The target is an anti-sigma factor antagonist from Streptomyces.

Target sequence: MPERLLITRTTTDDGVCLVTVAGEIDLDGSVRFREVLLSCLRTGQGAVADLAGVTFMDSSGINALITAHQAAEAGGVWLRLAAPQQAVRRVLELVGVDALIPSYPSVAEALAA

Starting minibinder sequence: PPELTPEERAEARRRFEEFIEEFRRLDEEMKRRAKGASREEILELDREFFEKLAELASLDEEDREELRDYADRRFQ

Structure prediction before any mutation:
């Protein structure tokens, strides 16, 4: 079974950049995660990080989200999270990321926000 | 519930910036300490980093324990 974190990006018809992540985000994976998020924020109207496939996010992954938030603020674009699994969502709430980056139950809801 | 005064808004922005600055410092420290580290050492660093995040977020003991349990899932 491959252990590889899968990250893809697509652009919606409305120009929103959608980053889809599957697997566990660890230190090495967080570097790719951050790079894709930042690239997405530079080229899109806004970005959605689809976390439905993320089974675990370590502290480096959380730092990547905060870094992306700062970049979004600086660039005047928005960043939203979609469908974090229960454990990941709870951790983001505990550390306060949910106050910084809005989270929605689905990609469709994040896009319609 | 009134809107924030200009002074209150400035203070909230300052505290937000301080939070972000500390988070960046923690990230840089983790990267520095992880350089050349074994996988097991990196997992231990991550556990330590979650404790620092709990402090930064001012979690009470119950919430700190919950975050610690989450971080420990990879050691079970």
């Amino acid at each position: 079974m491959p252990e590889r974190l899968l990250i893809t990006r697509t652009t919606t018809d409305d120009g929103v950049c959608l980053v889809t992540v599957a697997g566990e985000i660890d230190l090495d994976g967080s570097v790719r995660f951050r790079e894709v998020l930042l690239s997405c924020l530079r080229t899109g109207q806004g970005a959605v990080a689809d976390l439905a496939g993320v089974t675990f996010m370590d502290s480096s992954g959380i730092n990547a989200l905060i870094t992306a938030h700062q970049a979004a603020e600086a660039g005047g674009v928005w960043l939203r999270l979609a469908a974090p699994q229960q454990a990941v969502r709870r951790v983001l709430e505990l550390v306060g990321v949910d106050a910084l980056i809005p989270s929605y139950p689905s990609v469709a809801e994040a896009l319609a926000a | 519930p009134p809107e924030l005064t200009p002074e209150e808004r400035a203070e909230a922005r300052r505290r937000f910036e301080e939070f972000i600055e500390e988070f960046r410092r923690l990230d840089e420290e983790m990267k520095r300490r992880a350089k050349g580290a074994s996988r097991e050492e990196i997992l231990e660093l991550d556990r330590e980093f979650f404790e620092k995040l709990a402090e930064l977020a001012s979690l009470d003991e119950e919430d700190r324990e919950e975050l610690r349990d989450y971080a420990d899932r990879r050691f079970q």

All structures and outcomes described here are predicted by a model, and none has been measured.

## Design 1: position 46

Changing the binder's aspartate 46 to leucine sharply decreases predicted affinity. In the parent, here the starting sequence, Asp46 on helix 2 lies against the target's Asp58 and hydrogen bonds to Ser59 and its backbone. With leucine, the complex cannot be modelled reliably. This polar patch appears to prefer a polar partner, even one of like charge.

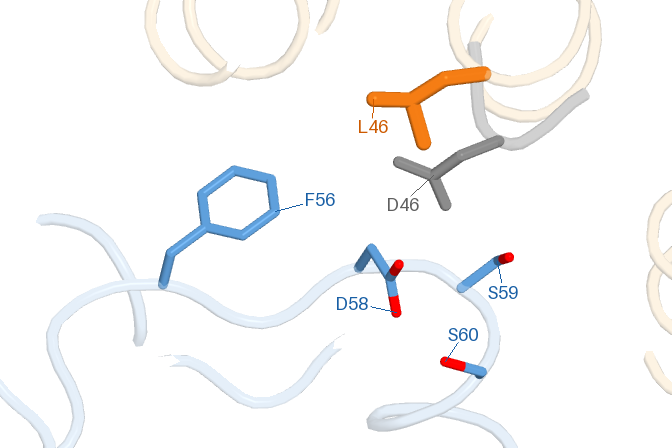
Aspartate 46 to leucine near the target's Asp58 and Ser59, with the old side chain gray, the new one orange and target residues blue. Throughout, dashed lines are the polar contacts of just the one model drawn; the text follows the consensus of the predictions, so the two can differ.

## Design 2: position 53

With leucine 53 to asparagine, predicted affinity decreases steeply. Leu53, on helix 2, rests against the target's Val95, whereas the variant finds no dependable placement. An amide is probably a poor cover for valine, which offers no side-chain hydrogen bond to repay the loss of water.

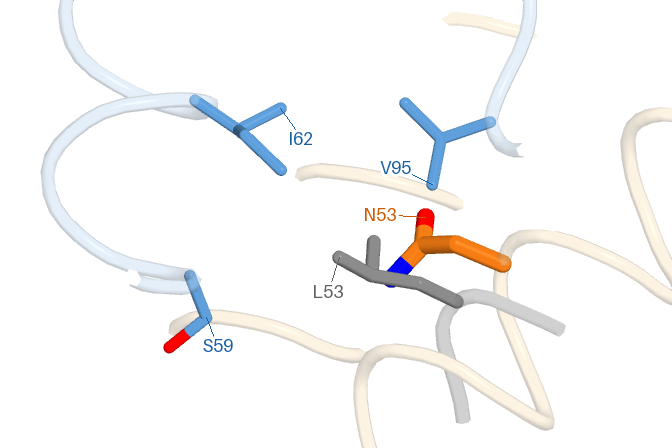
Leucine 53 to asparagine, with the target's Ser59, Ile62 and Val95.

## Design 3: positions 24 and 67

Arginine 24 to leucine and leucine 67 to asparagine together bring a large decrease in predicted affinity. In the parent, Arg24 on helix 1 hydrogen bonds to the target's Gln70, and Leu67 on helix 3 covers the target's Val91 and Val95. The variant's binding mode is uncertain. Each edit reverses the polarity of a well-matched side chain, so either could be responsible.

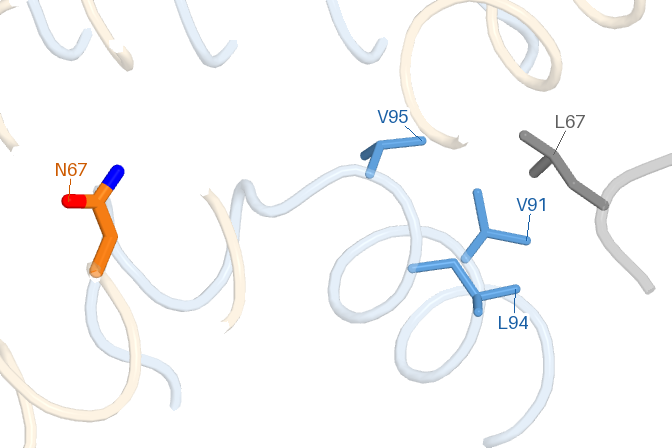
Leucine 67 to asparagine, overlaid on the parent's pose, with the target's Val91, Leu94 and Val95.

## Design 4: position 42

Isoleucine 42 to valine leaves predicted affinity about the same. The shorter side chain on helix 2 still reaches the target's Leu27, suggesting that the extra carbon adds little. Elsewhere, the binder's Leu53 slips off the target's Val95 at no evident cost, so its value may lie in being nonpolar more than in that particular contact. The parent stays.

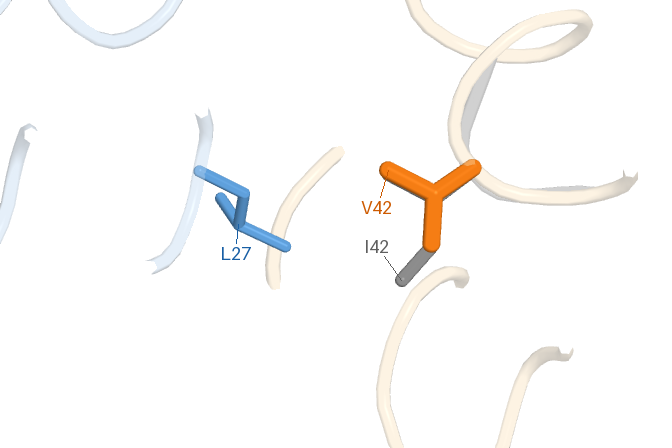
Isoleucine 42 to valine beside the target's Leu27.

## Design 5: position 67

Predicted affinity holds steady with leucine 67 to isoleucine. Leucine sits firmly on the target's Val91 and Val95, while isoleucine only grazes Leu94 and Val95. This hydrophobic surface seems to tolerate a looser fit, but the edit is not kept.

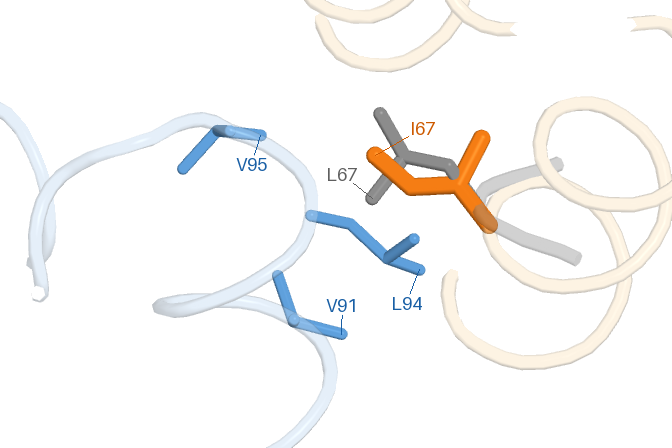
Leucine 67 to isoleucine, with the target's Val91, Leu94 and Val95.

## Design 6: positions 19 and 66

Phenylalanine 19 to tyrosine, paired with glutamate 66 to alanine, makes no appreciable difference to predicted affinity. On helix 1, Tyr19 turns a glancing contact with the target's Val95 into a close one and hydrogen bonds to its backbone. On helix 3, Ala66 gives up a salt bridge to the target's Arg90 and most of the contact with Leu94. Gain and loss may cancel, or both may be small. Neither edit is retained.

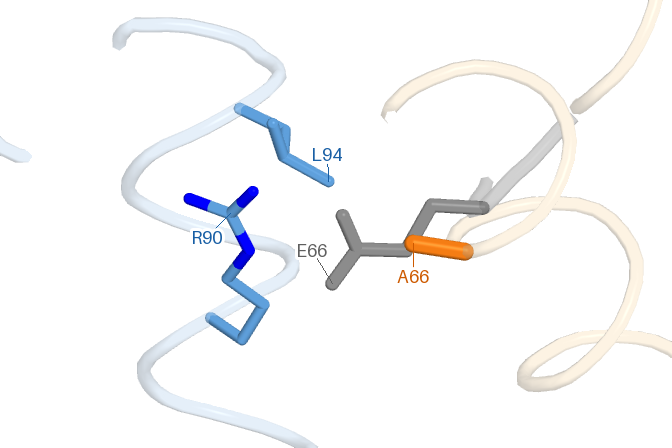
Glutamate 66 to alanine, with the target's Arg90 and Leu94.

## Design 7: positions 67 and 74

Leucine 67 to glutamate and arginine 74 to lysine greatly decrease predicted affinity. The parent's Leu67 covers the target's Val91 and Val95, and its Arg74, on helix 3, lies against the target's Phe56. The variant has no trustworthy docked structure. Burying a charge against valines is a plausible cause, though losing arginine's flat guanidinium group beside an aromatic ring may also matter.

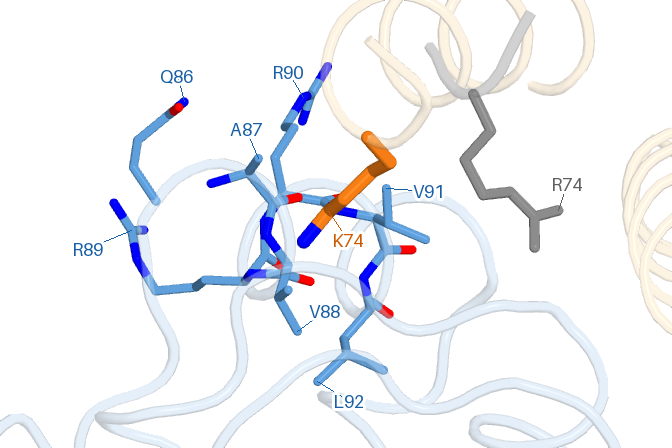
Arginine 74 to lysine, overlaid on the parent's pose, with the target's Gln86 through Leu92.

## Design 8: position 27

After aspartate 27 to asparagine, predicted affinity is essentially unchanged. This helix 1 residue already touches the target's Asn63, and the amide adds a hydrogen bond to it. Such a bond may merely replace one with water. The parent keeps aspartate.

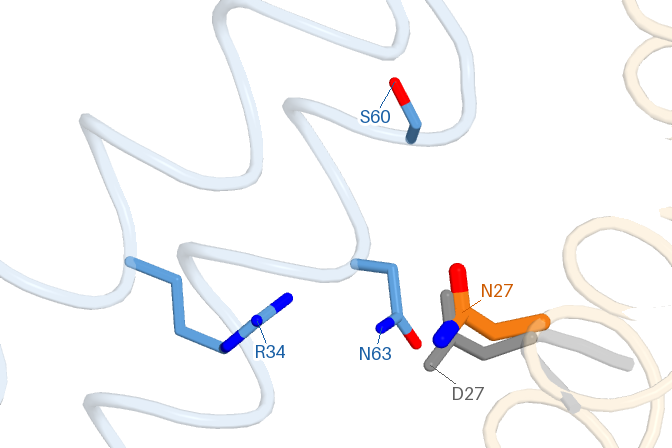
Aspartate 27 to asparagine, with the target's Arg34, Ser60 and Asn63.

## Design 9: positions 46 and 50

A large decrease in predicted affinity follows aspartate 46 to glutamine and phenylalanine 50 to histidine. In the parent, both helix 2 residues meet the target's Asp58 and Ser59, and Phe50 also reaches Ile62. No reliable complex emerges for the variant. Removing the carboxylate or making the ring smaller and more polar could each disturb this patch.

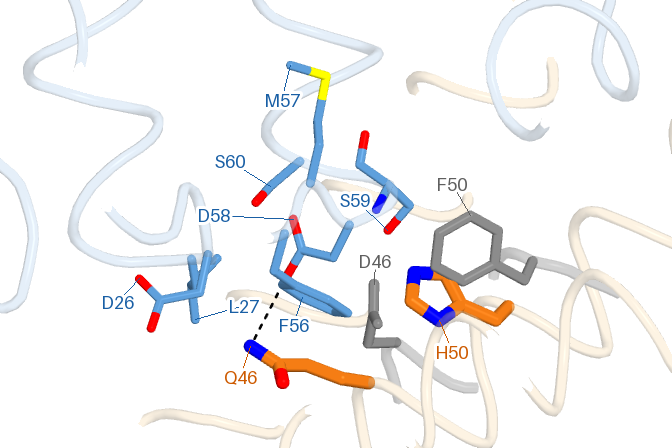
Aspartate 46 to glutamine and phenylalanine 50 to histidine, with the target's Phe56 through Ser60.

## Design 10: positions 46 and 53

Combining aspartate 46 to glutamate with leucine 53 to arginine decreases predicted affinity severely. The variant cannot be placed with confidence, so the fate of the parent's contacts with the target's Asp58, Ser59 and Val95 is unknown. Glutamate preserves the acid, whereas arginine brings charge to a hydrophobic site. Design 2 makes position 53 the likelier cause.

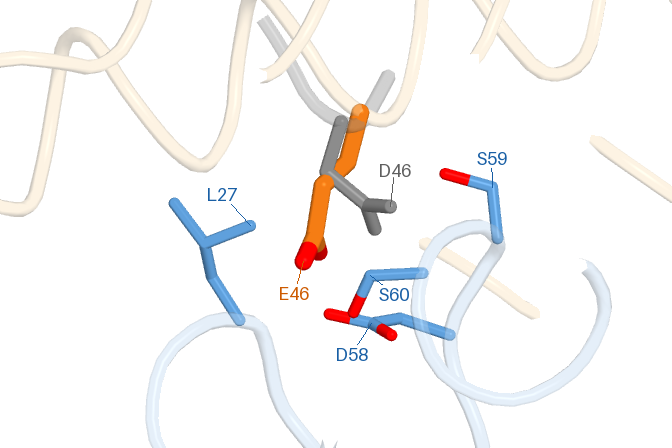
Aspartate 46 to glutamate, with the target's Leu27, Asp58, Ser59 and Ser60.

## Design 11: positions 27 and 49

Aspartate 27 to threonine and phenylalanine 49 to histidine leave predicted affinity level. Thr27 adds a hydrogen bond to the target's Asn63. His49, on helix 2, contacts and hydrogen bonds to the target's Ser59, which phenylalanine only brushed. Again, extra polar bonds bring no net gain, and the parent stands.

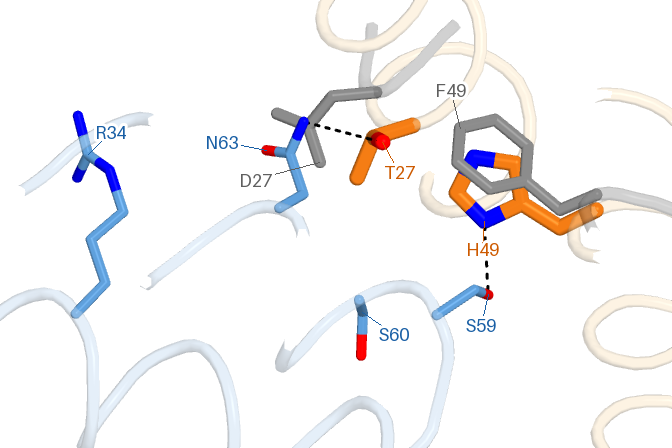
Aspartate 27 to threonine and phenylalanine 49 to histidine, with the target's Ser59, Ser60 and Asn63.

## Design 12: positions 20 and 67

Predicted affinity scarcely moves with isoleucine 20 to leucine and leucine 67 to methionine. On helix 1, Leu20 keeps the target's Leu100 and trades Gln70 for Ile66. Met67 only skims the target's Val91, Leu94 and Val95. Both sites seem to accept hydrophobic side chains of varied shape. Neither edit goes forward.

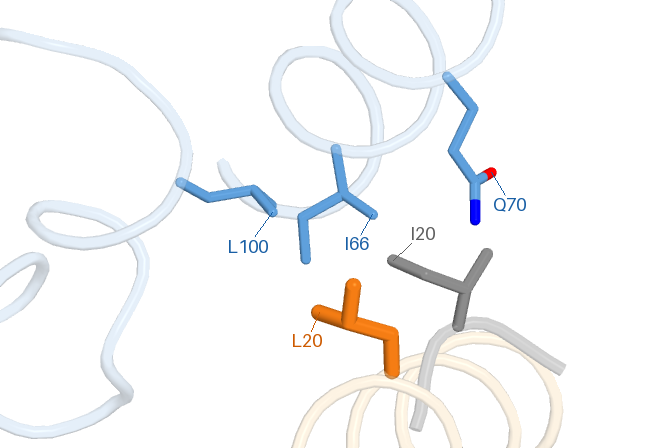
Isoleucine 20 to leucine, with the target's Ile66, Gln70 and Leu100.

## Design 13: positions 39 and 46

Arginine 39 to alanine together with aspartate 46 to glutamate increases predicted affinity. Position 39, on helix 2, makes no lasting target contact in either form. The longer Glu46 stays beside the target's Asp58 but exchanges the hydrogen bonds with Ser59 for one to the backbone of Leu27. The binder's Asp27 also gains a hydrogen bond to the target's Ser60, and Phe23 reaches Ser59. Glutamate's reach may help, although an indirect effect of Ala39 cannot be excluded. This design becomes the parent.

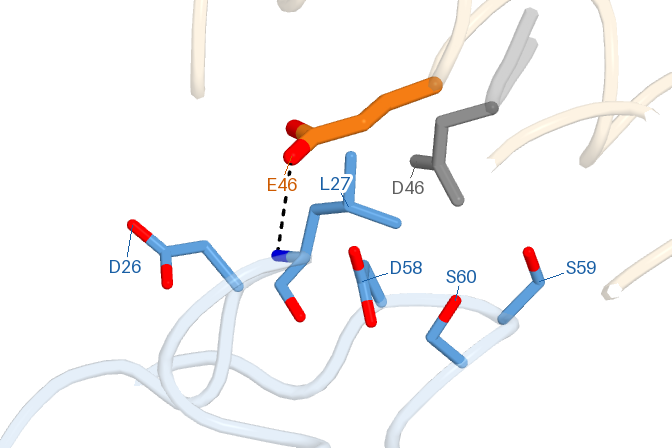
Aspartate 46 to glutamate, with the target's Asp26, Leu27, Asp58 and Ser59.

## Design 14: position 24

Predicted affinity increases with arginine 24 to histidine. In the current parent, Arg24 makes only faint contact with the target's Asn63. His24 hydrogen bonds to the target's Asn63 and Gln70 and nestles against Ile66, Thr67 and Gln70. A compact ring that can both donate and accept hydrogen bonds seems to suit this amide-bearing helix better than a long, flexible chain. The backbone of the binder's Phe23 also gains a bond to Asn63. The edit is carried forward.

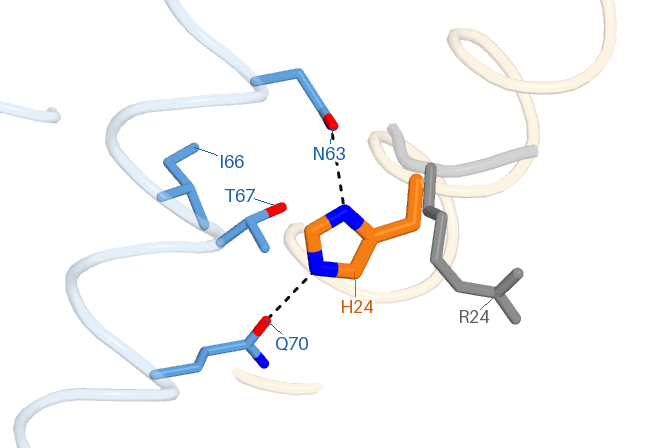
Arginine 24 to histidine, with the target's Asn63, Ile66, Thr67 and Gln70.

## Design 15: positions 16 and 74

Phenylalanine 16 to tyrosine and arginine 74 to tyrosine decrease predicted affinity substantially. Tyr16, on helix 1, keeps the target's Leu100 and adds a hydrogen bond to His69. Tyr74 touches the target's Asp26 and Phe56 but cannot form the salt bridge that Arg74 makes with Glu24 in this parent. That loss may matter, as may the binder's Phe23 losing its contact with Ser59 and its backbone bond to Asn63.

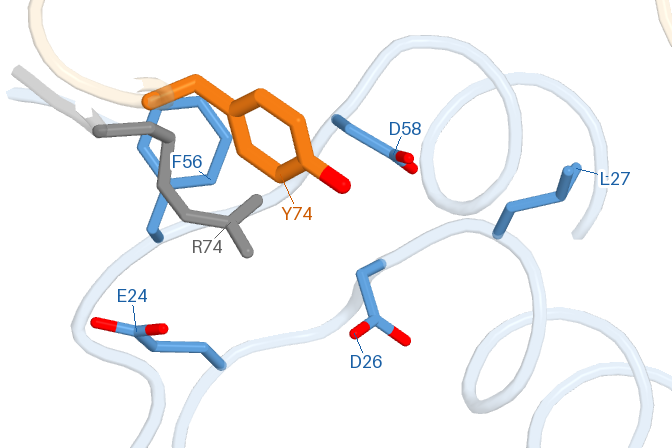
Arginine 74 to tyrosine, with the target's Glu24, Asp26 and Phe56.

## Design 16: positions 27 and 70

With aspartate 27 to glutamine and tyrosine 70 to phenylalanine, predicted affinity decreases drastically. The parent's Asp27 hydrogen bonds to the target's Ser60. Its Tyr70, on helix 3, sits among the target's Phe56, Met57, Ala87 and Val91 and bonds to the Met57 backbone. The variant settles into no credible pose. Position 27 has tolerated neutral residues, which points toward the missing hydroxyl, but glutamine's length could also interfere.

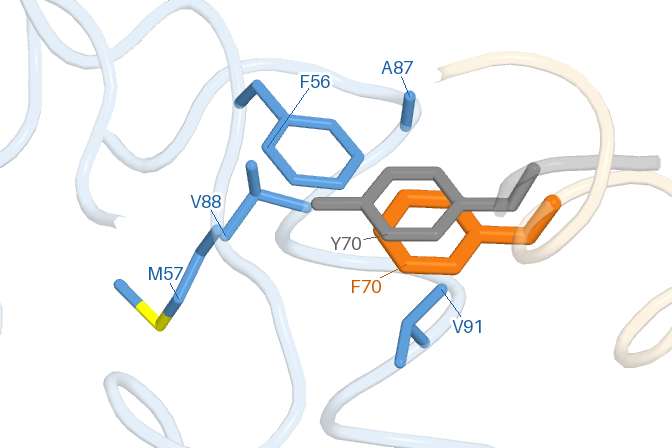
Tyrosine 70 to phenylalanine, with the target's Phe56, Met57, Ala87 and Val91.

## Design 17: positions 50 and 66

Phenylalanine 50 to tyrosine plus glutamate 66 to glutamine produces a steep decrease in predicted affinity. Tyr50 adds hydrogen bonds to the target's backbone at Met57 and Ser59. Gln66 reduces the salt bridge with the target's Arg90 to a hydrogen bond and leaves Leu94. Since design 6 tolerates losing that bridge, the new hydroxyl may be shifting the fit: the binder's Phe23, His24 and Glu46 all lose interactions. Neither edit is tested alone.

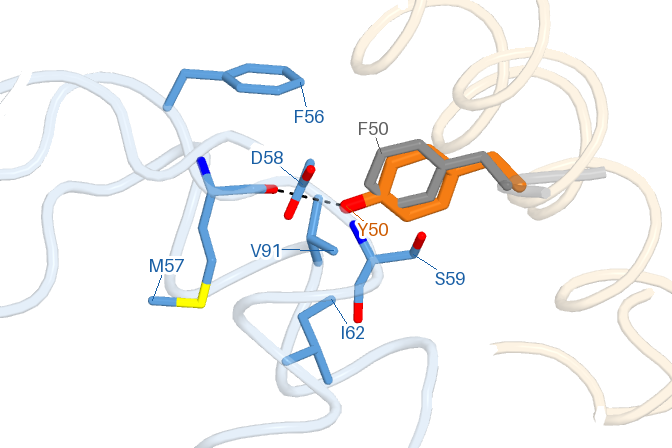
Phenylalanine 50 to tyrosine, with the target's Met57, Asp58, Ser59 and Ile62.

## Design 18: positions 30 and 31

Methionine 30 to tyrosine and lysine 31 to valine increase predicted affinity. On helix 1, Met30 contacts the target's Ser60, while Tyr30 spans Leu27, Asp58 and Ser60 and hydrogen bonds to Asp58. Val31 largely withdraws from the target's Leu27, which lysine touched. Tyrosine's ring and hydroxyl plausibly suit this mixed surface, though valine may contribute. The gain comes despite the binder's Ile42 and Glu46 losing their links to Leu27. Both edits enter the parent.

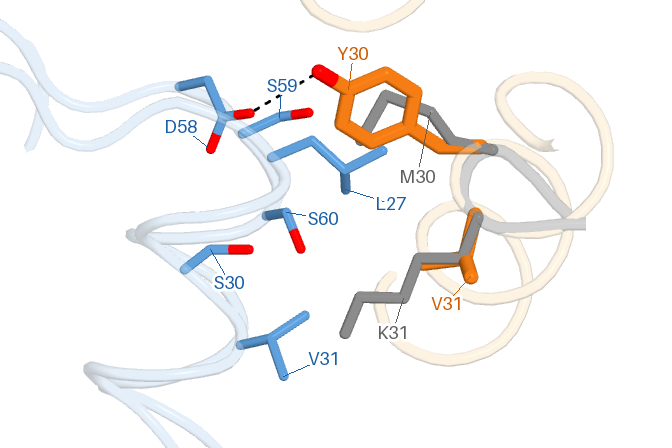
Methionine 30 to tyrosine and lysine 31 to valine, with the target's Leu27, Asp58 and Ser60.

## Design 19: positions 46 and 66

Predicted affinity decreases heavily with glutamate 46 to valine and glutamate 66 to aspartate. Val46 leaves the target's Asp58 and merely brushes Phe56. Asp66 preserves the salt bridge to the target's Arg90 but no longer reaches Leu94. The result echoes design 1, suggesting that position 46 disfavors hydrophobic residues, although the shorter acid at 66 may share the cost.

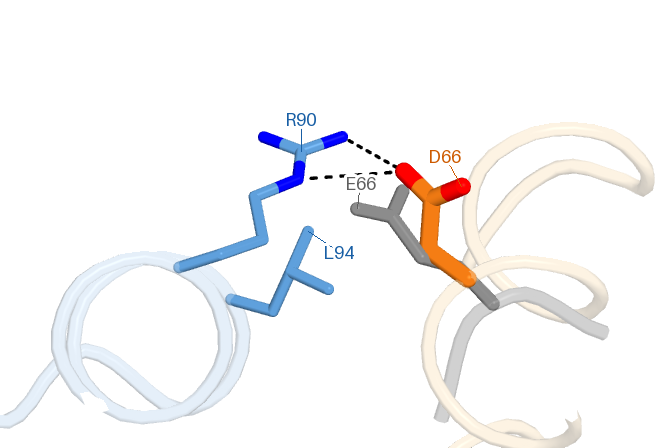
Glutamate 66 to aspartate, with the target's Arg90 and Leu94.

## What the predictions favor

Design 18 is the best overall, with a confidently modelled interface and predicted affinity far above the start. It carries His24, Tyr30, Val31, Ala39 and Glu46.

Final sequence: PPELTPEERAEARRRFEEFIEEFHRLDEEYVRRAKGASAEEILELEREFFEKLAELASLDEEDREELRDYADRRFQ

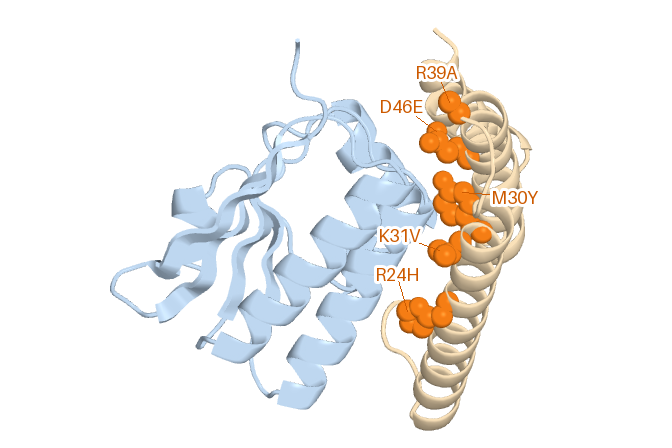
The final complex, with the target pale blue, the binder pale orange and side chains that differ from the start as orange spheres.

The predictions favor hydrophobic cover for the target's Ile62, Ile66, Val91, Leu94, Val95 and Leu100, supplied by binder positions 16, 19, 20, 23, 50, 53, 59 and 67. Shape can vary at 20 and 67, but polar or charged residues at 53 and 67 are best avoided.

At the polar patches, they favor histidine at binder position 24 for the target's Asn63 and Gln70, the only gain traced to a single edit. They also favor tyrosine at 30 and an acid at 46 beside the target's Asp58, where removing the like charge never helps. Position 27 accepts short polar side chains. On evidence from paired edits, the binder does best to keep Phe50, Tyr70 with its bond to the target's Met57 backbone, and Arg74 beside the target's Glu24 and Phe56. Hydrophobic residues at 46 are disfavored, and an added hydrogen bond alone is no assurance of higher predicted affinity.